# A minibinder for holo-[acyl-carrier-protein] synthase

The target is holo-[acyl-carrier-protein] synthase from an unclassified member of the Elusimicrobiota.

Target sequence: MARFSIGTDIEEVSRIKKLIRNQRFLNRIFNDAEIHYCKSKKNSAQHFAVRFAAKEAVWKALSQRFNGKSVGHKEITVQRTLSGKPHIALSPRLKKFERFISLSLSHTRTCALAVAIYIP

Starting binder: MEEEEYKYFENPYDLVRDILYKLFEKGLISEEEFKEILREARKARSPRELVNFIEKIEEALNK

Co-folded model of the target and the binder:
């Protein structure tokens, strides 16, 4: 039995910049608050890339617990705690997993990297 | 009212240290494993290699 699960994702900022030009992709992955925030930033593609990488990493870390259910990227959002640390907010049906997720984020000039750990 | 600027690691190796510390804190790896894994992670030459390394750690530690 797994003692923990790790999900990882790496995203090229230039690839994300192209993908977010597609409105269907944008609205499938991000909620309105995320879109508003990221578009307000000078380096908007980088902000989108970090959030997409985080959603993917968390999705992968939890995938064994989905029991065949279809889980969308909008069900996983990254929020800032009062301390400034990233926090994962999950949809109601996934809420029970929320407290077991730890997220770490990194980026270079051209890549966003996310790692999520699920420790029950 | 919530700020969306997140704490993140500009150096991806600091991300690995953060992850390993969380595993150590939960008793899933020893201090000796923490140090050795971090030393090996510094050999990665790209973010992609670092990701691959982390995934191999999960597989090895869950056996």
């Amino acid at each position: 039995m797994a003692r923990f699960s790790i999900g990882t994702d790496i995203e090229e900022v230039s690839r994300i910049k192209k993908l977010i030009r597609n409105q269907r992709f944008l609205n499938r992955i991000f909620n309105d608050a995320e879109i508003h925030y990221c578009k307000s930033k000078k380096n908007s593609a980088q902000h989108f890339a970090v959030r997409f990488a985080a959603k993917e990493a968390v999705w992968k870390a939890l995938s064994q617990r989905f029991n065949g259910k279809s889980v969308g990227h909008k069900e996983i959002t990254v929020q800032r705690t009062l301390s400034g640390k990233p926090h994962i907010a999950l949809s109601p049906r996934l809420k029970k997993f929320e407290r077991f997720i730890s997220l770490s984020l990194s980026h270079t000039r051209t890549c966003a990297l996310a790692v999520a750990i699920y420790i029950p | 009212m919530e700020e969306e600027e997140y704490k993140y690691f500009e150096n991806p190796y600091d991300l690995v240290r953060d992850i390993l510390y969380k595993l150590f804190e939960k008793g899933l790896i020893s201090e000796e494993e923490f140090k050795e894994i971090l030393r090996e992670a510094r050999k990665a030459r790209s973010p992609r290699e670092l990701v691959n390394f982390i995934e191999k750690i999960e597989e090895a530690l869950n056996k």

Everything below, structures and outcomes alike, is computed: binding is predicted from a model's own score of the interface, and nothing has been measured.

## Step 1: lysine 7 to methionine, leucine 15 to tyrosine, glutamate 58 to leucine

The Met7/Tyr15/Leu58 variant binds the target about equally well, by prediction, so the baseline stays. In the binder's N-terminal loop, Met7 rests against the target's Val78 and Pro86, where lysine held nothing lasting. On helix 1, Tyr15 gives up the target's Leu105 but keeps Ser104, Leu113 and Val115. On helix 3, Leu58 loses glutamate's hydrogen bond to the backbone of the target's Ile6 and touches Phe4 and Ile6 instead. The nonpolar contact gained probably offsets the polar contact lost.

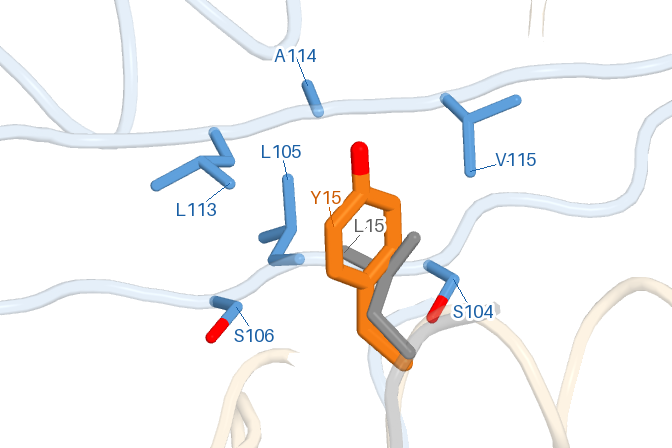
Close-up of leucine 15 to tyrosine, old side chain gray and new one orange, with the target's Ser104, Leu105, Leu113 and Val115 in blue. The close-ups each come from a single predicted structure, whose polar contacts are dashed; the discussion ignores those that don't recur across predictions.

## Step 2: glutamate 2 to glutamine, tyrosine 8 to asparagine, phenylalanine 9 to leucine

Here is the call for Gln2, Asn8 and Leu9 together: predicted binding is flat, and the baseline stays. All three sit in the N-terminal loop. Gln2 gains a hydrogen bond to the backbone of the target's Ser40 and lies against Lys41 and Lys42. Asn8 loses tyrosine's faint touch on the target's Leu105, and Leu9 moves from Leu105 to Ser106. The gains and losses plausibly cancel.

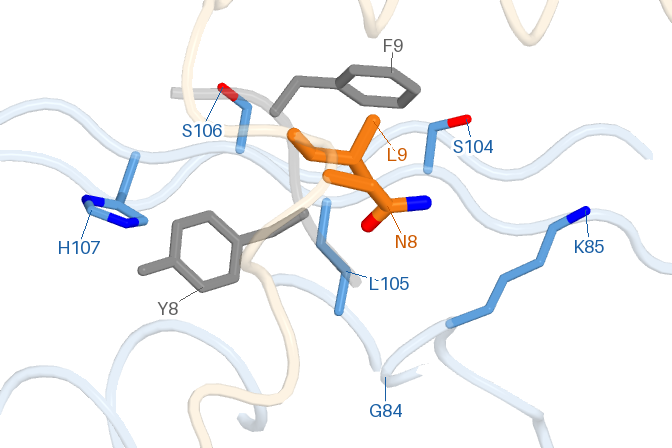
Close-up of phenylalanine 9 to leucine and tyrosine 8 to asparagine, near the target's Leu105, Ser106 and His107.

## Step 3: glutamate 5 to glutamine, leucine 15 to tyrosine, glutamate 58 to glutamine

Predicted binding after the Gln5, Tyr15 and Gln58 mutations is worse than the baseline's, which stays. The whole binder settles differently on the target. Gln5, in the loop, loses glutamate's hydrogen bond to the target's Tyr37 and its contact with His47. Tyr15 touches much what it did in step 1, and Gln58 keeps glutamate's contacts with Ser5 and Ile6. That makes the loss at position 5 the likeliest cause, though nothing isolates it.

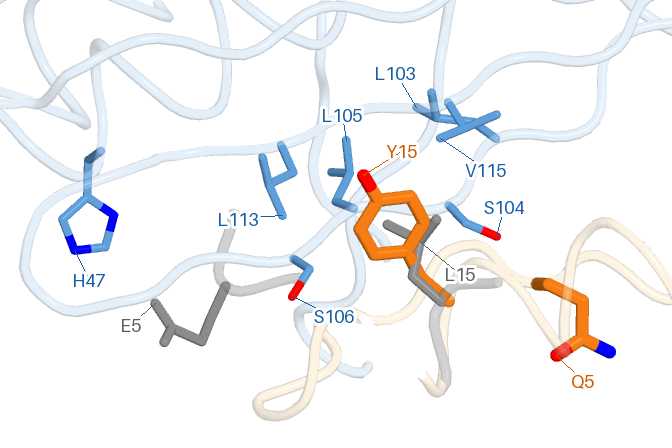
Close-up of leucine 15 to tyrosine and glutamate 5 to glutamine, with the target's His47, Ser104, Leu113 and Val115.

## Step 4: aspartate 18 to glutamate, glutamate 58 to aspartate, leucine 61 to arginine

With Glu18, Asp58 and Arg61, the binder's predicted association with the target seems to deteriorate, and the baseline stays. Position 18, on helix 1, grazes the target's Ser104 before and after. Asp58 keeps both its contacts and its hydrogen bond to the backbone of Ile6. Near the end of helix 3, Arg61 still lies on the target's Phe4, but the binder's backbone there loses its hydrogen bond to Arg3, and neighboring Asn62 loses Ala2 and Phe4. A charged arginine probably suits Phe4 less well than leucine does.

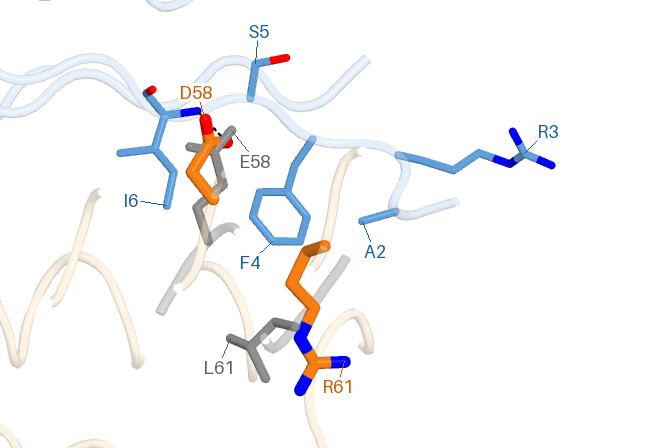
Close-up of glutamate 58 to aspartate and leucine 61 to arginine, with the target's Ala2, Arg3, Phe4 and Ile6.

## Step 5: glutamate 4 to lysine, asparagine 11 to serine, isoleucine 54 to alanine

Lys4, Ser11 and Ala54 in the binder: predicted to weaken binding to the target. The baseline stays. In the loop, Lys4 loses glutamate's slight contact with the target's Arg80, while Ser11 gains a hydrogen bond from its backbone to Ser106. On helix 3, Ala54 only grazes the target's Ile6 and Thr8, which isoleucine covered well. The binder also shifts, and its Glu5 loses the hydrogen bond to Tyr37. Alanine is probably too small to fill isoleucine's place.

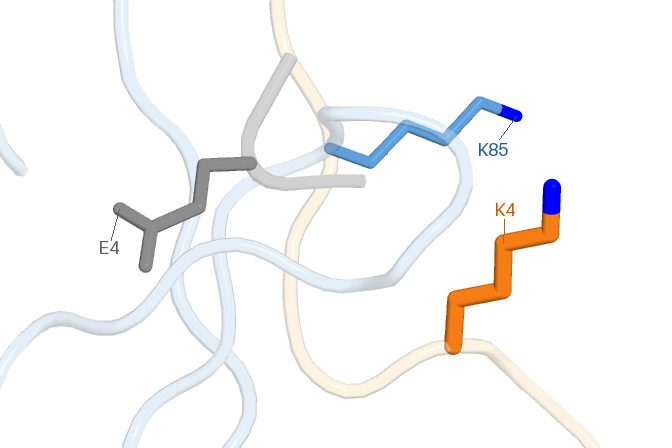
Close-up of glutamate 4 to lysine, the old binder laid onto the new pose, with the target's Lys85.

## Step 6: proline 12 to valine, proline 47 to valine, arginine 48 to lysine

The Val12/Val47/Lys48 variant binds the target worse, by prediction, and the baseline stays. Val12, at the start of helix 1, presses more firmly on the target's Leu113. On helix 3, Val47 loses proline's light touch on Ile10 and Thr108, and Lys48 loses arginine's contact with Ile10. The binder shifts, costing Glu5 its hydrogen bond to Tyr37. The new contacts apparently don't repay these losses.

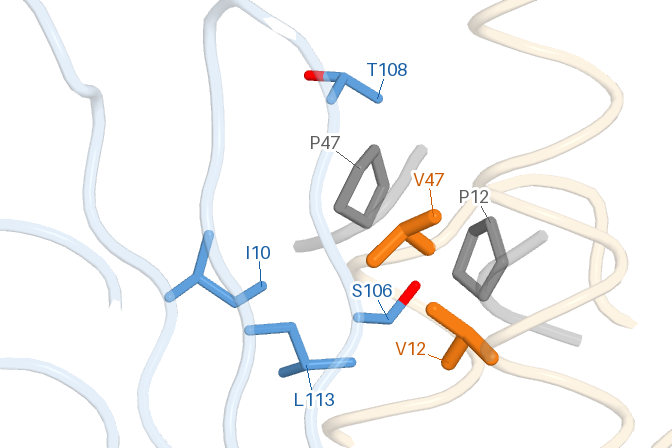
Close-up of proline 12 to valine and proline 47 to valine, with the target's Ile10, Ser106, Thr108 and Leu113.

## Step 7: leucine 38 to methionine, valine 51 to isoleucine, glutamate 55 to aspartate

Here is the call for Met38, Ile51 and Asp55 together: predicted binding is up, and all three mutations are carried into a new baseline. Position 38, on helix 2, touches no target residue before or after. On helix 3, Ile51 keeps valine's contacts with the target's Ile10 and Leu113 and adds Thr8. Asp55 keeps glutamate's hydrogen bond to Thr8 and now also lies against it. Isoleucine's slightly larger nonpolar side chain may help, but the three changes are not separated.

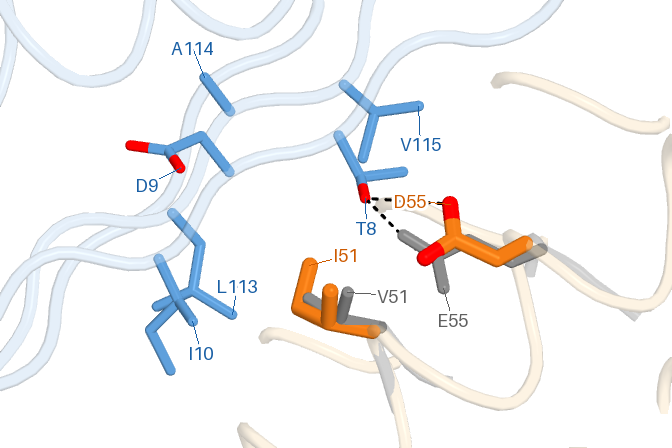
Close-up of valine 51 to isoleucine and glutamate 55 to aspartate, with the target's Thr8, Ile10 and Leu113.

## Step 8: tyrosine 8 to histidine, leucine 23 to tryptophan, glutamate 58 to leucine

Predicted binding with His8, Trp23 and Leu58 is far worse than the baseline's, which stays. The model finds no placement it trusts, so the new contacts cannot be read. Before, Tyr8 touched the target's Val50, Leu105 and His107; Leu23, on helix 1, covered Phe4 and Ile117; and Glu58 held Ser5 and Ile6. Leu58 did no evident harm in step 1's company, so tryptophan's bulk is one suspect, though His8 is equally untested alone.

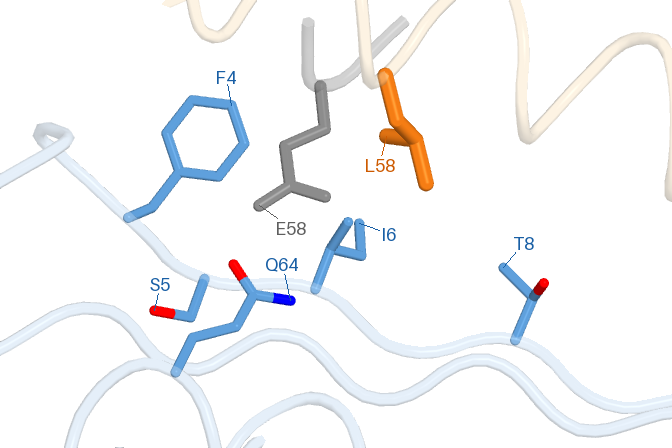
Close-up of glutamate 58 to leucine, with the target's Phe4, Ser5, Ile6 and Thr8.

## Step 9: tyrosine 8 to serine, glutamate 10 to tyrosine, leucine 15 to phenylalanine

With Ser8, Tyr10 and Phe15, the predicted association deteriorates greatly, and the baseline stays. Ser8 keeps only His107 of tyrosine's three target contacts. Tyr10 loses glutamate's faint touches on Ser106 and His107. Phe15 keeps all of leucine's target contacts and adds Ala114, so its contacts give no warning. Nearby, the loop loses backbone hydrogen bonds to the target's Gly84 and Leu105. Serine's small size may contribute, but it hardly explains so large a drop.

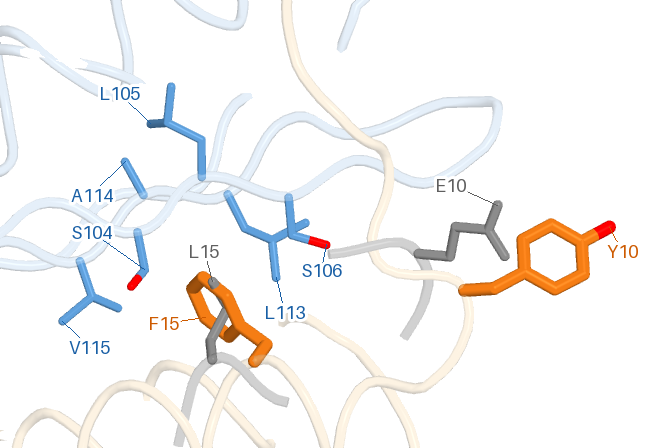
Close-up of leucine 15 to phenylalanine and glutamate 10 to tyrosine, with the target's Ser104, Leu105, Leu113 and Val115.

## Step 10: glutamate 4 to lysine, glutamate 5 to aspartate, leucine 23 to alanine

Lys4, Asp5 and Ala23 in the binder: predicted to weaken binding to the target. The baseline stays. Lys4 loses slight contacts with Arg80 and His107. Asp5 keeps everything glutamate had, including the hydrogen bond to the target's Tyr37 and the salt bridge with Arg51. Ala23 lets go of Phe4 and only brushes Ile117 and Ile119. Alanine probably leaves too little nonpolar surface there.

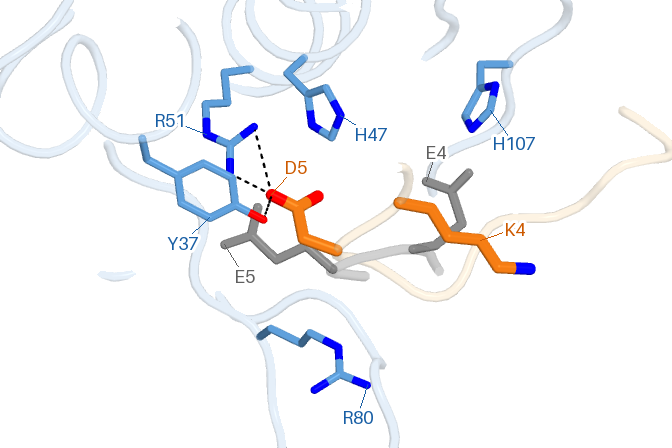
Close-up of glutamate 5 to aspartate and glutamate 4 to lysine, with the target's Tyr37, His47, Arg51 and Arg80.

## Step 11: proline 12 to valine, lysine 22 to histidine, aspartate 55 to histidine

The Val12/His22/His55 variant binds the target far worse, by prediction, and the baseline stays. Val12 gains firmer contact with the target's Leu113. On helix 1, His22 stays on Ser102 and hydrogen-bonds to it, but loses lysine's hydrogen bond to Ser104. His55 keeps both the hydrogen bond and the contact with Thr8. These changes look too mild to account for the size of the drop.

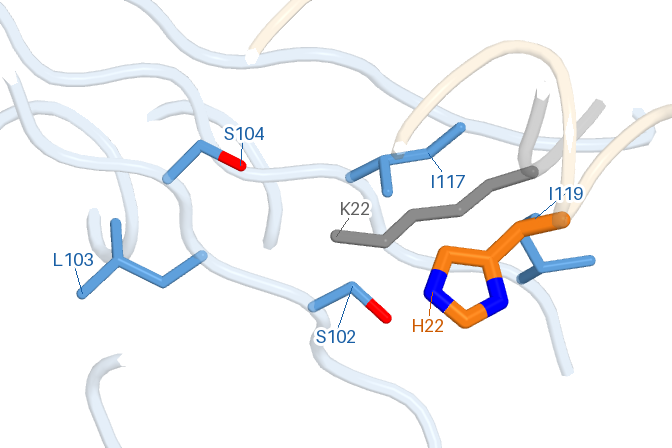
Close-up of lysine 22 to histidine, with the target's Ser102, Ser104, Ile117 and Ile119.

## Step 12: glutamate 5 to lysine, tyrosine 6 to aspartate, proline 12 to glutamate

Here is the call for Lys5, Asp6 and Glu12 together: predicted binding is flat, and the baseline stays. Lys5 abandons the target's Tyr37 and Arg51. Asp6 takes them over, with a hydrogen bond to Tyr37, another to His47 and a salt bridge to Arg51, while giving up tyrosine's contacts with Val78, Pro86 and Leu105. Glu12 lies against Leu113. The negative charge facing Arg51 has in effect moved one residue along, which may be why little is lost.

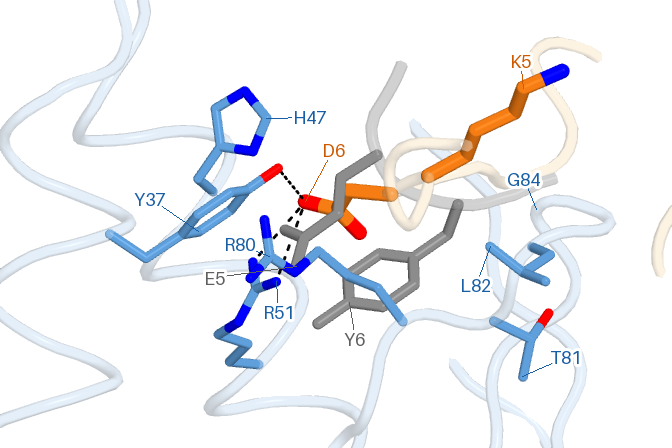
Close-up of tyrosine 6 to aspartate and glutamate 5 to lysine, with the target's Tyr37, His47, Arg51 and Arg80.

## Step 13: tyrosine 6 to arginine, tyrosine 8 to aspartate, aspartate 55 to glycine

Predicted binding after the Arg6, Asp8 and Gly55 mutations is on par with the baseline's, which stays. Arg6 drops tyrosine's broad contacts and only brushes the target's Ser83 and Gly84. Asp8 forms a salt bridge with Arg80 and keeps Leu105 and His107. Gly55, lacking a side chain, loses the hydrogen bond to Thr8. The new charge pair may offset the losses.

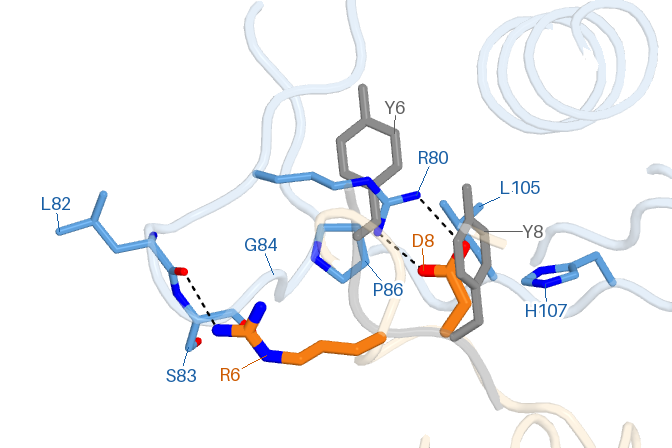
Close-up of tyrosine 6 to arginine and tyrosine 8 to aspartate, the old binder laid onto the new pose, with the target's Arg80, Gly84, Leu105 and His107.

## Step 14: isoleucine 19 to valine, lysine 26 to asparagine, isoleucine 37 to phenylalanine

With Val19, Asn26 and Phe37, the predicted association seems to improve, and all three mutations are carried into a new baseline. On helix 1, Val19 keeps isoleucine's contacts with the target's Val115 and Ile117, and Asn26 keeps lysine's contact with Ile119. Phe37, on helix 2, touches no target residue, as before. Elsewhere, the binder's Glu5 gains a hydrogen bond to His47, and Ile54 regains Ile6. The contacts at the mutated positions don't explain the gain.

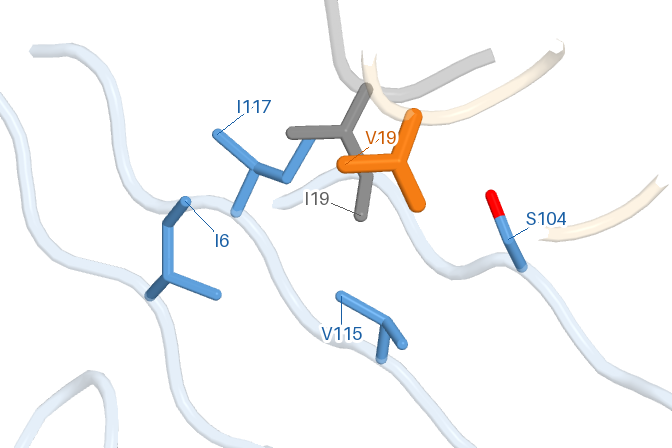
Close-up of isoleucine 19 to valine, with the target's Ile6, Ser104, Val115 and Ile117.

## Step 15: tyrosine 8 to aspartate, asparagine 11 to arginine, leucine 28 to valine

Asp8, Arg11 and Val28 in the binder: predicted to leave binding to the target as it is. The baseline stays. Asp8 again pairs with the target's Arg80, adds a hydrogen bond to His107 and keeps Leu105. Arg11 grazes Ser106 just as asparagine did. Val28, in the loop after helix 1, keeps Phe4 but loses Ile119, and Tyr6 loses several contacts. The salt bridge plausibly pays for these.

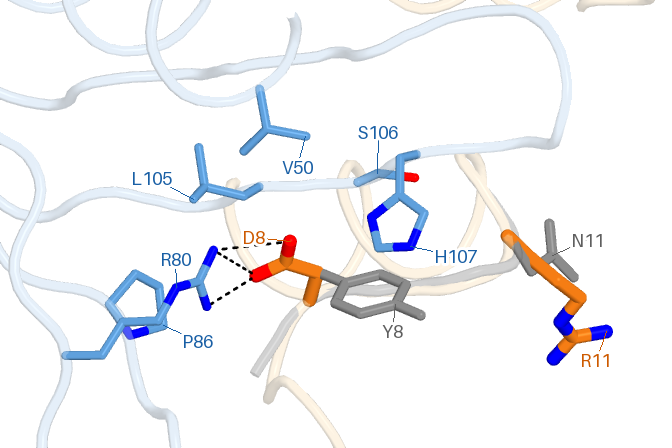
Close-up of tyrosine 8 to aspartate and asparagine 11 to arginine, with the target's Arg80, Leu105, Ser106 and His107.

## Step 16: tyrosine 8 to aspartate, proline 12 to valine, lysine 22 to histidine

The Asp8/Val12/His22 variant binds the target far worse, by prediction, and the baseline stays. The binder shifts, and Asp8 now pairs with the target's Arg109 instead of Arg80, leaving Leu105 and His107. Val12 trades Thr108 for Leu113. His22 stays on Ser102 and Ile117 but loses lysine's hydrogen bonds to Ser104 and to the backbone of Leu103. Those lost bonds may matter, though Val12 accompanies His22 here as in step 11.

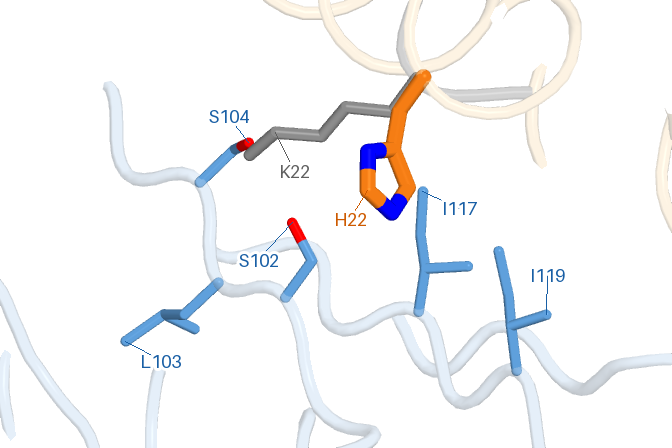
Close-up of lysine 22 to histidine, with the target's Ser102, Leu103, Ser104 and Ile117.

## Step 17: glutamate 3 to lysine, asparagine 26 to aspartate, leucine 28 to alanine

Here is the call for Lys3, Asp26 and Ala28 together: predicted binding is down, and the baseline stays. Lys3, in the loop, loses glutamate's contact with the target's Tyr37. Asp26 gains a salt bridge with Arg3 while keeping Ile119. Ala28 keeps Phe4 but loses Ile119. The smaller alanine probably covers less nonpolar surface, and the new salt bridge evidently doesn't make up the total.

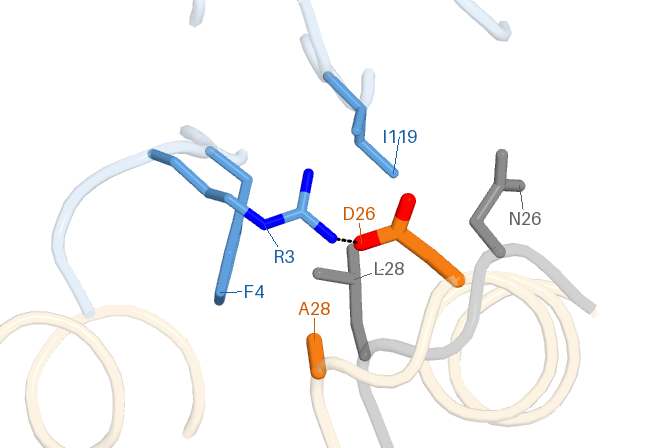
Close-up of leucine 28 to alanine and asparagine 26 to aspartate, with the target's Arg3, Phe4 and Ile119.

## Step 18: tyrosine 8 to aspartate, lysine 22 to tyrosine, glutamate 58 to alanine

Predicted binding with Asp8, Tyr22 and Ala58 is on par with the baseline's, which stays. Asp8 makes the same salt bridge with the target's Arg80 as in step 15. Tyr22 loses lysine's hydrogen bonds but keeps Ser102 and Ile117 and adds Ile119. Ala58 retains only Ile6, without the hydrogen bond to its backbone. Tyrosine's larger nonpolar surface may compensate for part of what is lost.

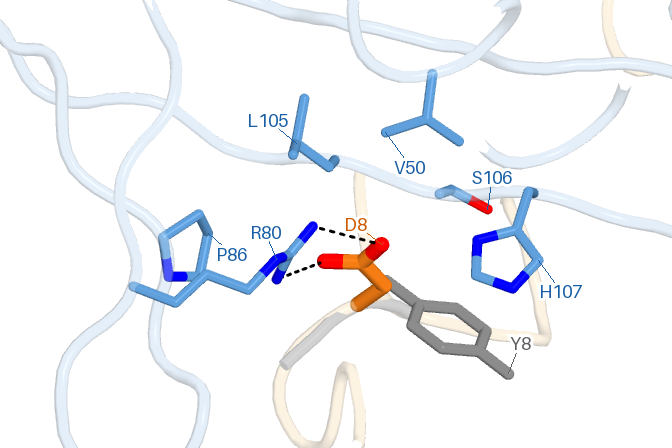
Close-up of tyrosine 8 to aspartate, with the target's Val50, Arg80, Leu105 and His107.

## Step 19: leucine 23 to phenylalanine, asparagine 26 to lysine, arginine 48 to tryptophan

With Phe23, Lys26 and Trp48, the predicted association seems to deteriorate, and the baseline stays. Phe23 keeps the target's Phe4 and Ile6 but loses Ile117. Lys26 holds Ile119 as asparagine did. Trp48 keeps Ile10 and adds the target's Glu12 and Cys111. Meanwhile Glu5 loses its hydrogen bond to His47, and Pro47 loses Cys111. Tryptophan's extra contact apparently doesn't cover the losses elsewhere.

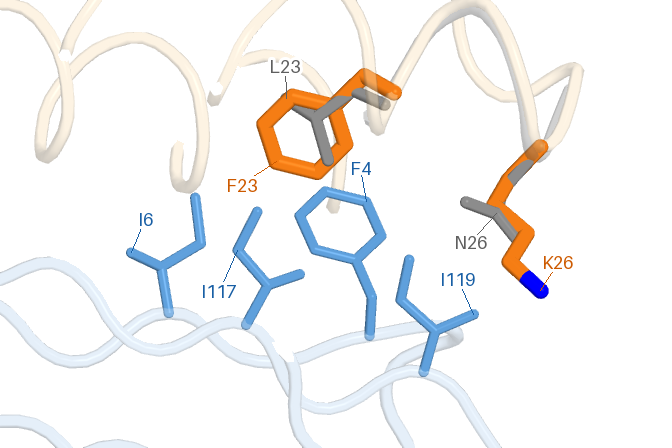
Close-up of leucine 23 to phenylalanine and asparagine 26 to lysine, with the target's Phe4, Ile6, Ile117 and Ile119.

## The final design

The best design is the one from step 14. It carries Val19, Asn26, Phe37, Met38, Ile51 and Asp55, and is predicted to bind far better than the starting binder.

Final binder: MEEEEYKYFENPYDLVRDVLYKLFENGLISEEEFKEFMREARKARSPRELINFIDKIEEALNK

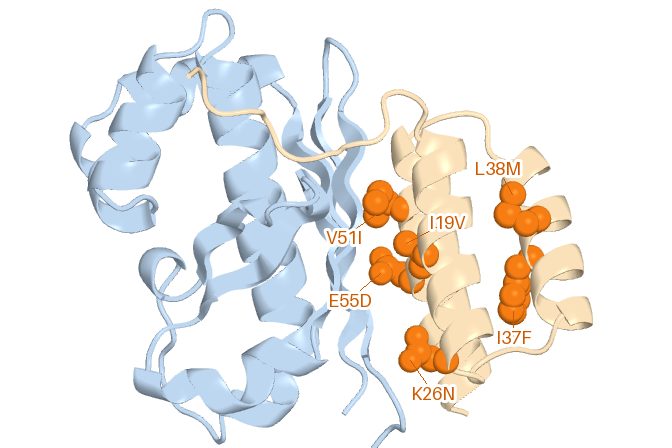
The whole final complex, target pale blue and binder pale orange, with the side chains that differ from the start as orange spheres.

## What this target wants from a binder

The predictions favor a nonpolar face on helices 1 and 3, set against the target's exposed strands. Leu15, Val19 and Leu23 cover Leu113, Val115, Ile117 and Phe4, while Ile51 and Ile54 cover Ile10, Thr8 and Ile6. Medium-sized aliphatic side chains serve best here. Alanine at 23 or 54, and aromatic residues at 23, appear only in variants predicted to be weaker. At 15, tyrosine is at best neutral and phenylalanine comes with a large loss. At 28, valine is tolerated in company, while alanine accompanies a loss.

Around this face, polar groups matter. An acid near positions 5 and 6 suits the target's Tyr37, His47 and Arg51, and it seems able to sit at either position. At 8, tyrosine can give way to aspartate when that aspartate reaches Arg80. Lys22 hydrogen-bonds to the Ser104 region; tyrosine is tolerated there, but histidine fails twice, both times beside Val12. Asp55 suits Thr8, though glycine was neutral in company. Glu58 is less strict than its hydrogen bond suggests, since leucine and alanine each appear in a neutral variant.

The predictions advise against valine at 12, present in three weaker variants, and against replacing Arg48 or Leu61, each with less evidence. Because every step combined three mutations, these are leanings rather than rules. Two of the retained changes, at 37 and 38, never touch the target, so their share in the gain remains open.